Client: The target is the transcription regulator PadR N-terminal domain-containing protein from Bacillota.

Target sequence: MDTIPLSYANFLILWVLQTPSHGYEIMKNITEKTKKNVTIGPATIYRSLSYYQENGYIDLISEMDNKKKYKLTASGKELLNKQIEFLTLLYDMTEQERK

Starting minibinder: NLSEEDLIEAGFDEEDAKDFLALFQGELTTEQAYDFINDYLSHQKDFEKFRKIFLKLRKKFAKSDSEASKRRVKIVDYAIKRAEEKIAQQ

The two are predicted to dock like this:
Amino acid sequence: MDTIPLSYANFLILWVLQTPSHGYEIMKNITEKTKKNVTIGPATIYRSLSYYQENGYIDLISEMDNKKKYKLTASGKELLNKQIEFLTLLYDMTEQERK
Amino acid sequence: NLSEEDLIEAGFDEEDAKDFLALFQGELTTEQAYDFINDYLSHQKDFEKFRKIFLKLRKKFAKSDSEASKRRVKIVDYAIKRAEEKIAQQ
């Protein structure tokens, strides 16, 4: 069972996969959505995809033109939501210090 | 030992050289390496360029009989085959 907090890489992979995607697309989307503050190499991406699929957090939904497309499972969405709740906690903590 | 500079000399830009270095250093399983190659090539336009790059790397890797080099040859042969298929589809 995976525990919170997730690494930023593992979090962002789940976040991008709210839209079914291919591994290379996930990698590119992370760079774009974080405005190049986060770049994740293929070793991290493809090992994380394998891990998440093996543990039931994502499913392979197609293999068109030799490209594997993944989507979140119910368990994957639950794990993502737990991480978002943790990030919300951290954000609220910093807002308290500003007051 | 294979370096990012070796991959740049073969024709990759710096960003791609880092990505392919991970591929060839055994950080990925063969299946994961094939998955990356398929995804990568689907986002490219100049398949002949990459076919030439992969052929250069094949020559380099084939100079050694080590298990690492044999694995790299296997992976790059897959990449050449996929690039050739993309060229034929154009």
């Amino acid at each position: 069972m995976d525990t919170i907090p997730l690494s930023y890489a593992n979090f962002l992979i789940l976040w991008v996969l709210q839209t079914p995607s291919h591994g290379y697309e996930i990698m590119k989307n992370i760079t774009e959505k974080t405005k190049k503050n986060v770049t994740i190499g293929p070793a991290t991406i493809y090992r994380s995809l394998s891990y998440y699929q093996e543990n039931g957090y994502i499913d392979l939904i197609s293999e068109m033109d030799n490209k594997k497309k993944y989507k979140l499972t119910a368990s994957g969405k639950e794990l993502l939501n737990k991480q978002i709740e943790f990030l919300t906690l951290l954000y609220d903590m910093t807002e308290q210090e500003r007051k | 030992n294979l370096s990012e500079e070796d991959l740049i000399e073969a024709g990759f830009d710096e960003e791609d050289a880092k990505d392919f270095l991970a591929l060839f250093q055994g950080e990925l399983t063969t299946e994961q390496a094939y998955d990356f190659i398929n995804d990568y090539l689907s986002h490219q336009k100049d398949f002949e360029k990459f076919r030439k790059i992969f052929l250069k790397l094949r020559k380099k890797f084939a100079k050694s009989d080590s298990e690492a080099s044999k694995r790299r040859v296997k992976i790059v042969d897959y990449a050449i085959k996929r690039a050739e298929e993309k060229i034929a589809q154009q």

Consultant: Every structure and outcome here is a prediction, with no binding measurement behind it.

Client: What happens in the first step, with D19->E and S42->T in the binder?

Consultant: The pair scores below the starting design, which remains the current lead. In binder helix 2, E19 keeps the contact with target P42, reaches M27 and forms a salt bridge with K28. In helix 3, T42 rests against target K67 as serine does. The added contacts do not explain the decline.

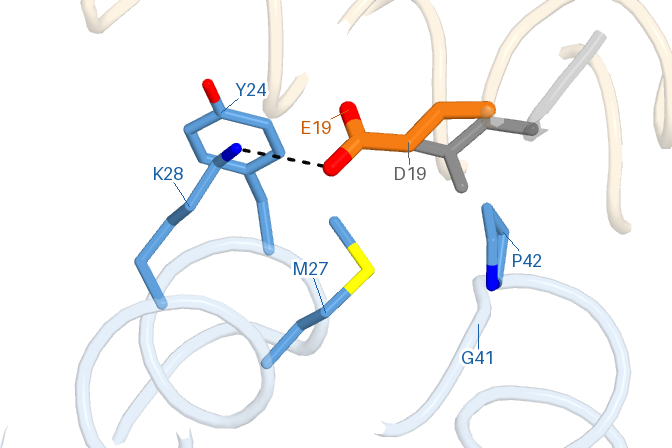
D19->E near target Y24, M27, K28 and P42, with the old side chain gray, the new one orange and target residues blue. Throughout, dashed lines are the polar contacts of just the one model drawn; the description keeps to bonds found in a majority of the models.

Client: What about Y40->W with S42->G?

Consultant: The modelled interface improves greatly, and this becomes the current lead. Tryptophan keeps tyrosine's packing against target Y24, perhaps covering it better with its larger ring system, while G42 all but lets go of target K67. Elsewhere, binder E15, L23 and L28 gain contacts with target K28, P42 and Y46, respectively. This step cannot apportion credit between the edits.

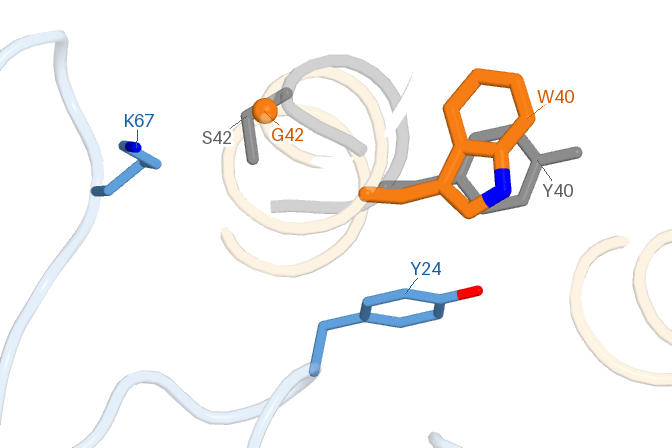
Y40->W and S42->G beside target Y24 and K67.

Client: From there, how do W40->L and R82->H fare?

Consultant: That variant is expected to be a much weaker binder. L40 still meets target Y24, but without an aromatic face. In helix 5, histidine gives up arginine's salt bridge and backbone hydrogen bond to target D65, along with its packing on N66. Binder K86 loses its bridge to D65 too. Either edit could be responsible.

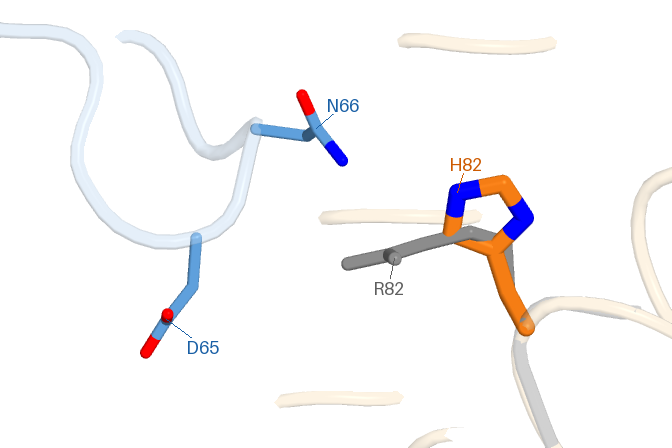
R82->H with target D65 and N66.

Client: And N38->M alone, in helix 3?

Consultant: It scores far below the current lead. Methionine extends asparagine's contact with target N66 to K67, but binder R82 and K86 lose their salt bridges to target D65. The longer, nonpolar side chain may disturb how this polar target loop meets helix 5.

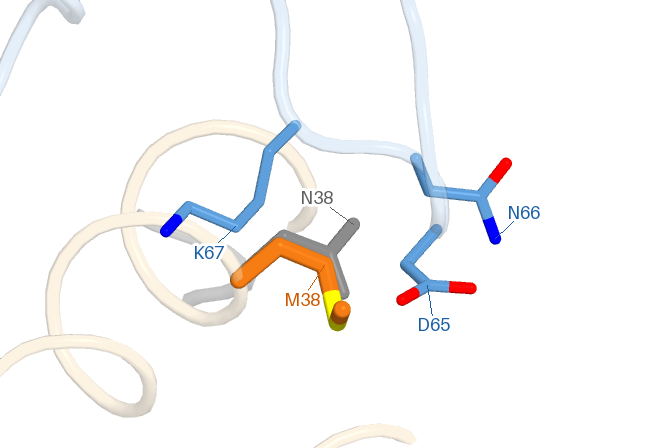
N38->M alongside target D65, N66 and K67.

Client: What do D19->F and L28->V do together?

Consultant: The modelled interface deteriorates. F19 spreads beyond target P42 onto Y24, M27 and G41, while the shorter V28, in a binder loop, no longer reaches target Y46. Polar links to target R47, S50 and K68 also disappear. Gains around helix 2 may come at the expense of the fit elsewhere.

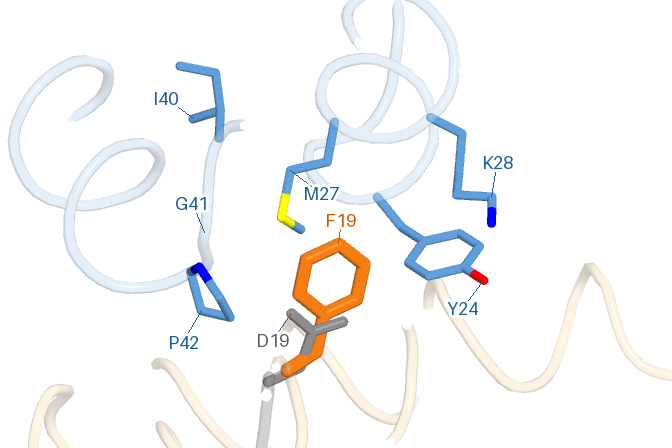
D19->F among target Y24, M27, G41 and P42.

Client: How does F36->W in helix 3 compare?

Consultant: It is expected to be a far weaker binder. Binder F36 lies against target Y24, P42 and Y46. Tryptophan keeps these and adds M27, but binder L28 comes off target Y46. My inference is that the site suits a phenyl ring, and extra bulk shifts the neighboring packing.

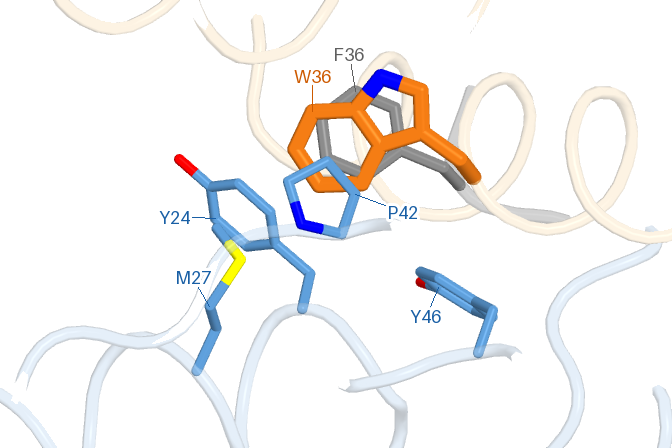
F36->W amid target Y24, M27, P42 and Y46.

Client: What if the only edit is W40->F?

Consultant: The design scores below the current lead. Both rings contact target Y24, though with phenylalanine, binder L28 loses target Y46. This isolates a preference for tryptophan over phenylalanine at position 40, plausibly because of its broader surface.

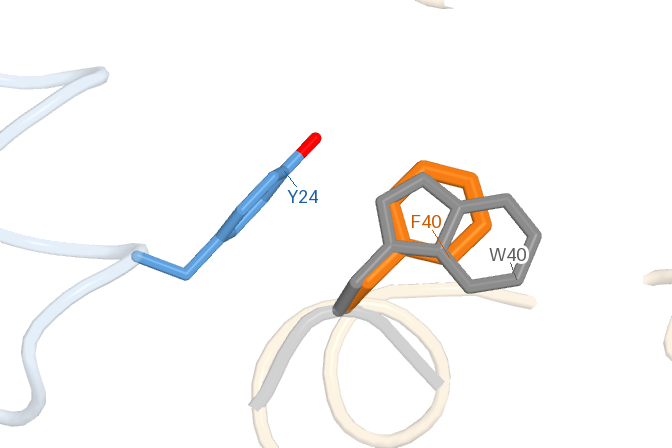
W40->F next to target Y24.

Client: And the neighboring edit, D39->W?

Consultant: Here the modelled interface deteriorates sharply. Aspartate hydrogen-bonds to the backbone of target G23 and to Y46. Tryptophan lies against target H22, Y24 and K67 but makes neither bond. Other binder residues pick up Y46, while links to target R47, S50 and K68 break. A compact hydrogen-bond acceptor seems to suit this spot better than a large ring.

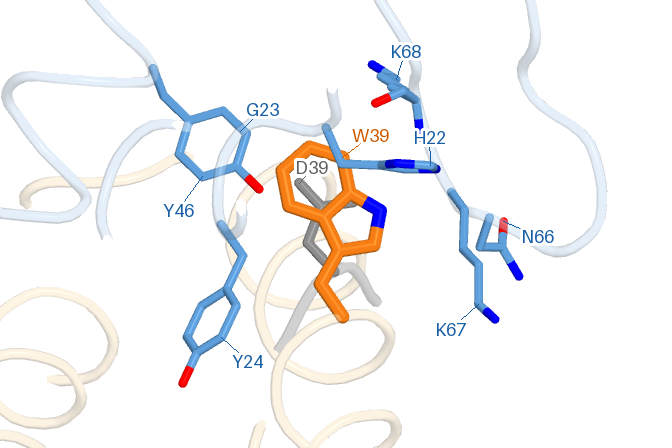
D39->W with target H22, G23, Y24, Y46 and K67.

Client: What comes of E15->Q plus F36->I?

Consultant: The result scores far below the current lead, and the binder cannot be placed reliably, so its new contacts are unknown. The edits remove the charge that pairs with target K28 and the ring that meets target Y24, P42 and Y46. Their effects cannot be separated.

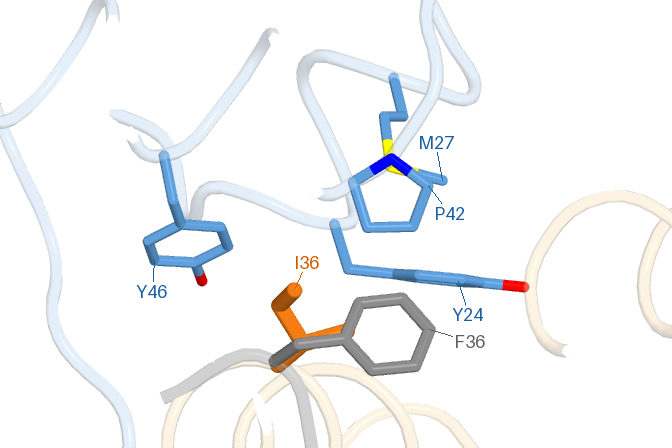
F36->I shown with target Y24, M27, P42 and Y46.

Client: How about Q32->D with R82->Q?

Consultant: This is expected to be a weaker binder. In helix 3, the shorter D32 retains target Y46 but loses glutamine's packing on R47 and hydrogen bond to S50. Binder Q82 only grazes target N66 and has no charge to pair with D65. Either set of losses might matter.

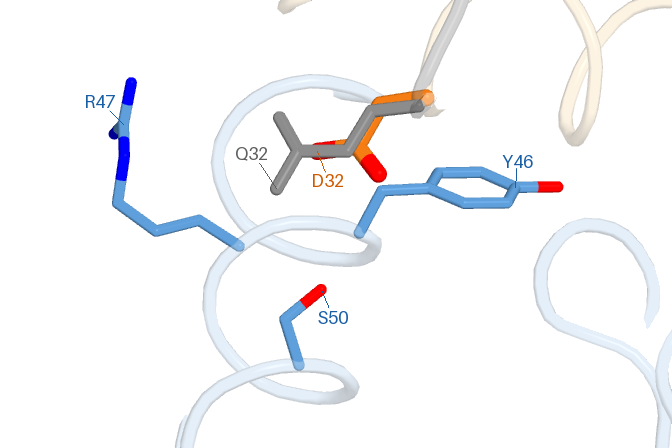
Q32->D facing target Y46, R47 and S50.

Client: Does E31->D change anything?

Consultant: It scores about level with the current lead and is not carried forward. Shortening this helix 3 side chain removes its salt bridge to target K68, leaving no steady contact. That bridge appears dispensable, perhaps because binder D35 also pairs with K68.

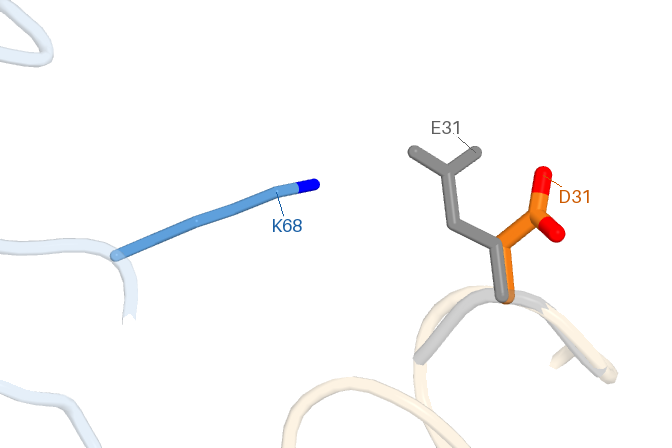
E31->D near target K68.

Client: What follows from L28->Y and W40->F?

Consultant: The modelled interface deteriorates markedly. Leucine touches target P42, A43 and Y46, whereas tyrosine keeps only A43. F40 still meets target Y24. Since W40->F alone costs less, the tyrosine probably adds to the damage, its long, rigid ring fitting this loop position poorly.

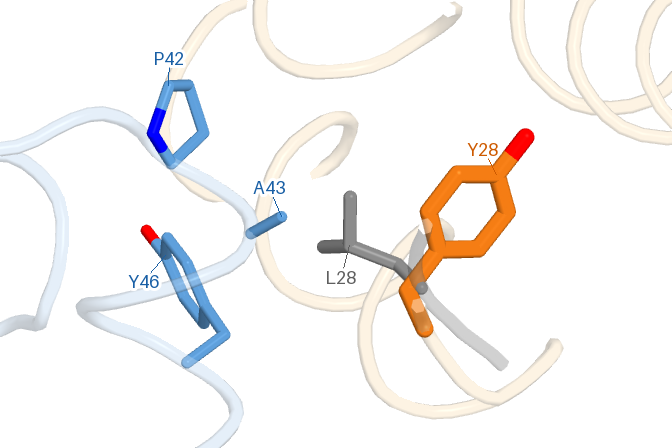
L28->Y beside target P42, A43 and Y46.

Client: And H43->L, in helix 3?

Consultant: That scores below the current lead. Histidine contacts target Y24 and E25, but leucine holds only Y24. Binder L23 and L28 also lose target P42 and Y46, respectively. With charged target residues nearby, this position may prefer a polar side chain.

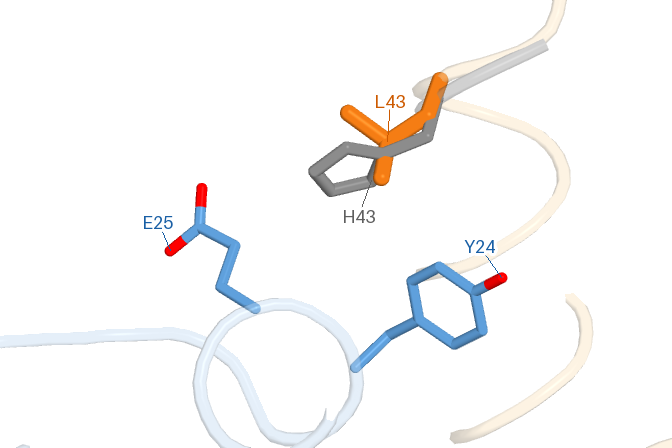
H43->L with target Y24 and E25.

Client: Suppose F36->W is combined with H43->V?

Consultant: The combination is expected to be a much weaker binder. W36 again adds target M27 while binder L28 loses target Y46, and V43 keeps target Y24 but drops E25. F36->W is very costly by itself, so this step says little about valine.

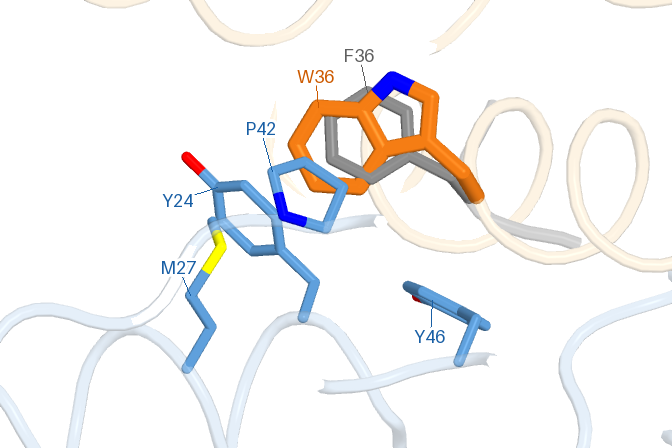
F36->W against target Y24, M27, P42 and Y46.

Client: What about Q32->L with H43->E?

Consultant: The modelled interface improves, and both edits enter the current lead. L32 trades the hydrogen bond to target S50 for packing against it, keeping Y46 and R47. E43 stays on target Y24 and leaves E25, while binder D39 gains packing with target H22 and Y46. Leucine may suit the tyrosine ring and arginine's aliphatic stem, and glutamate keeps position 43 polar, but neither edit is isolated.

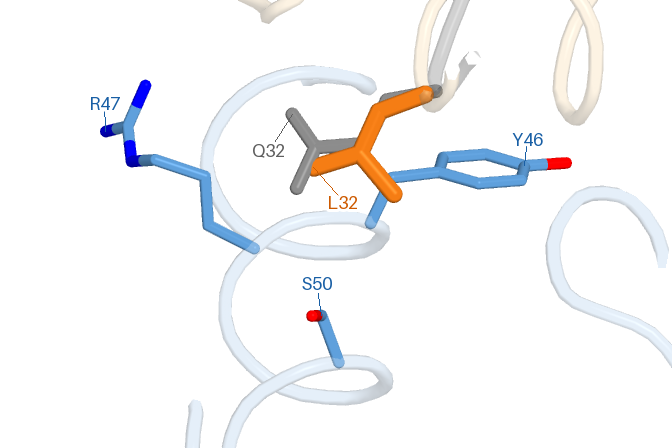
Q32->L alongside target Y46, R47 and S50.

Client: On that background, how do I8->L and L32->D fare?

Consultant: The score is essentially unchanged, so the current lead stays. Position 8, in helix 1, makes no lasting target contact either way. D32 keeps only target Y46, and the backbone of binder E27 loses its hydrogen bond to target R47. This tolerance cautions against crediting leucine alone for the previous gain.

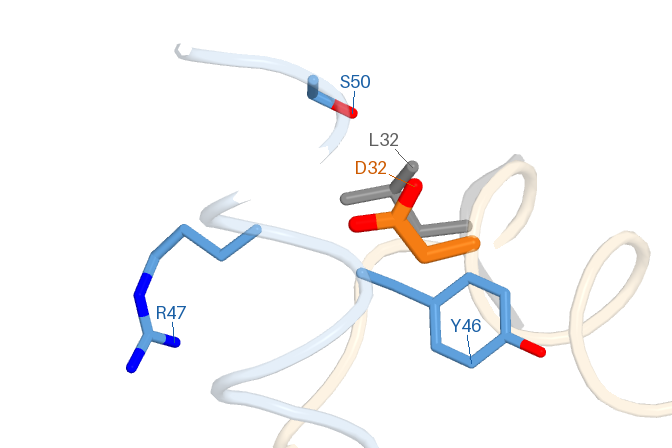
L32->D near target Y46, R47 and S50.

Client: What does A22->D do in helix 2?

Consultant: It is expected to give a stronger binder, and becomes the current lead. Alanine hardly reaches target P42, whereas aspartate nestles against G41 and P42 and hydrogen-bonds to the backbone of A43. A target helix begins there, and its exposed backbone amides probably welcome a carboxylate. Nearby contacts rearrange: binder D19 gains a salt bridge to target K28, and binder L28 shifts from target P42 to Y46 and R47.

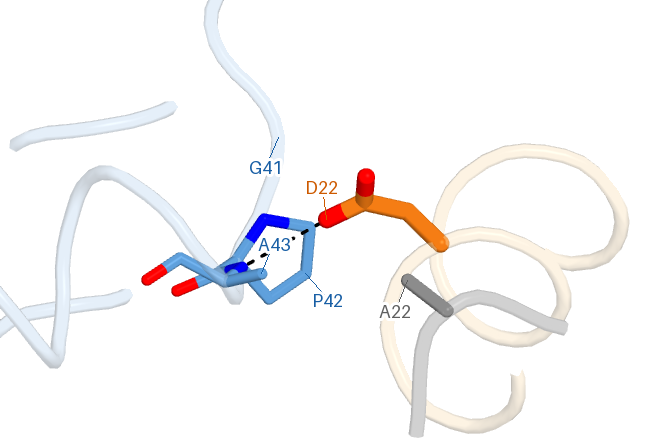
A22->D beside target G41, P42 and A43.

Client: And F36->K with E43->Q?

Consultant: That pair scores far below the current lead, with no dependable binding pose. Lysine puts a charge where phenylalanine packs among target Y24, M27, P42 and Y46. In the current lead, E43 hydrogen-bonds to target H22 and bridges to K67, despite the like-charged E25 nearby, and glutamine removes its charge. Losing the ring is a plausible cause, though unproven here.

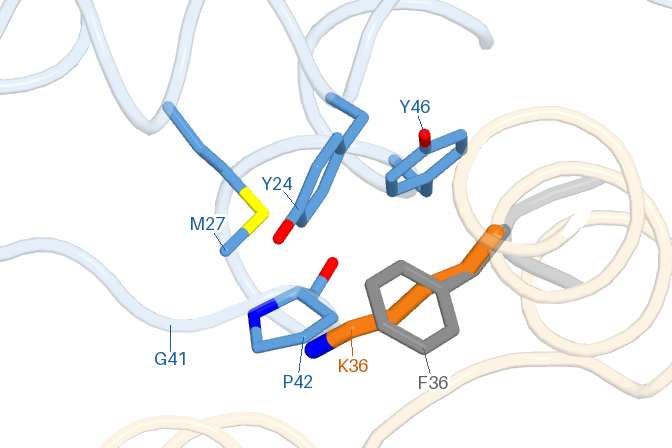
F36->K laid onto the earlier design's pose, with target Y24, M27, G41, P42 and Y46.

Client: Which design comes out best overall?

Consultant: The one carrying A22->D, Q32->L, Y40->W, S42->G and H43->E. It scores far above the start, with a confidently predicted interface.

Final sequence: NLSEEDLIEAGFDEEDAKDFLDLFQGELTTELAYDFINDWLGEQKDFEKFRKIFLKLRKKFAKSDSEASKRRVKIVDYAIKRAEEKIAQQ

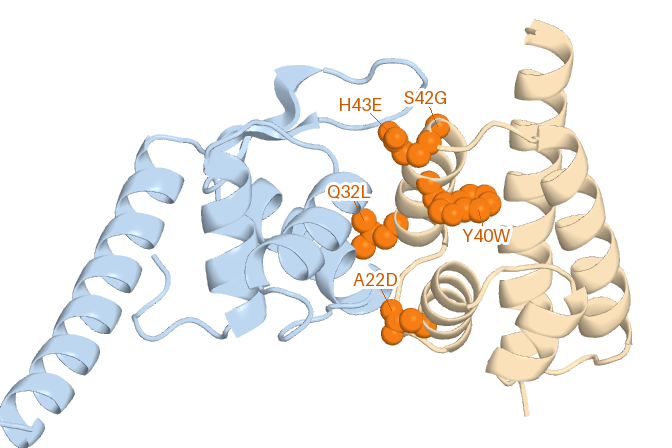
The whole final complex, with the target pale blue, the binder pale orange and side chains that differ from the start as orange spheres.

Client: So what does this target want from a binder?

Consultant: The predictions favor an interface built around binder helix 3: phenylalanine at 36 against target Y24, M27, P42 and Y46, tryptophan at 40 on target Y24, and aspartate at 39 bonding to target G23 and Y46. They also favor aspartate at 22 for the backbone of target A43 and, on evidence from paired edits, leucine at 28.

Around that core, the favored design matches charges: binder E15 and D19 with target K28, binder D35 with target K68, binder E43 with target K67, and a basic helix 5 beside target D65. Glycine is accommodated at binder position 42, and positions 31 and 32 appear more forgiving.

The predictions argue against tryptophan at 36 or 39, methionine at 38, phenylalanine at 40 and leucine at 43, and both variants lacking a ring at 36 lose a reliable pose. Extra contacts alone are a poor guide, especially when they displace existing packing or polar bonds.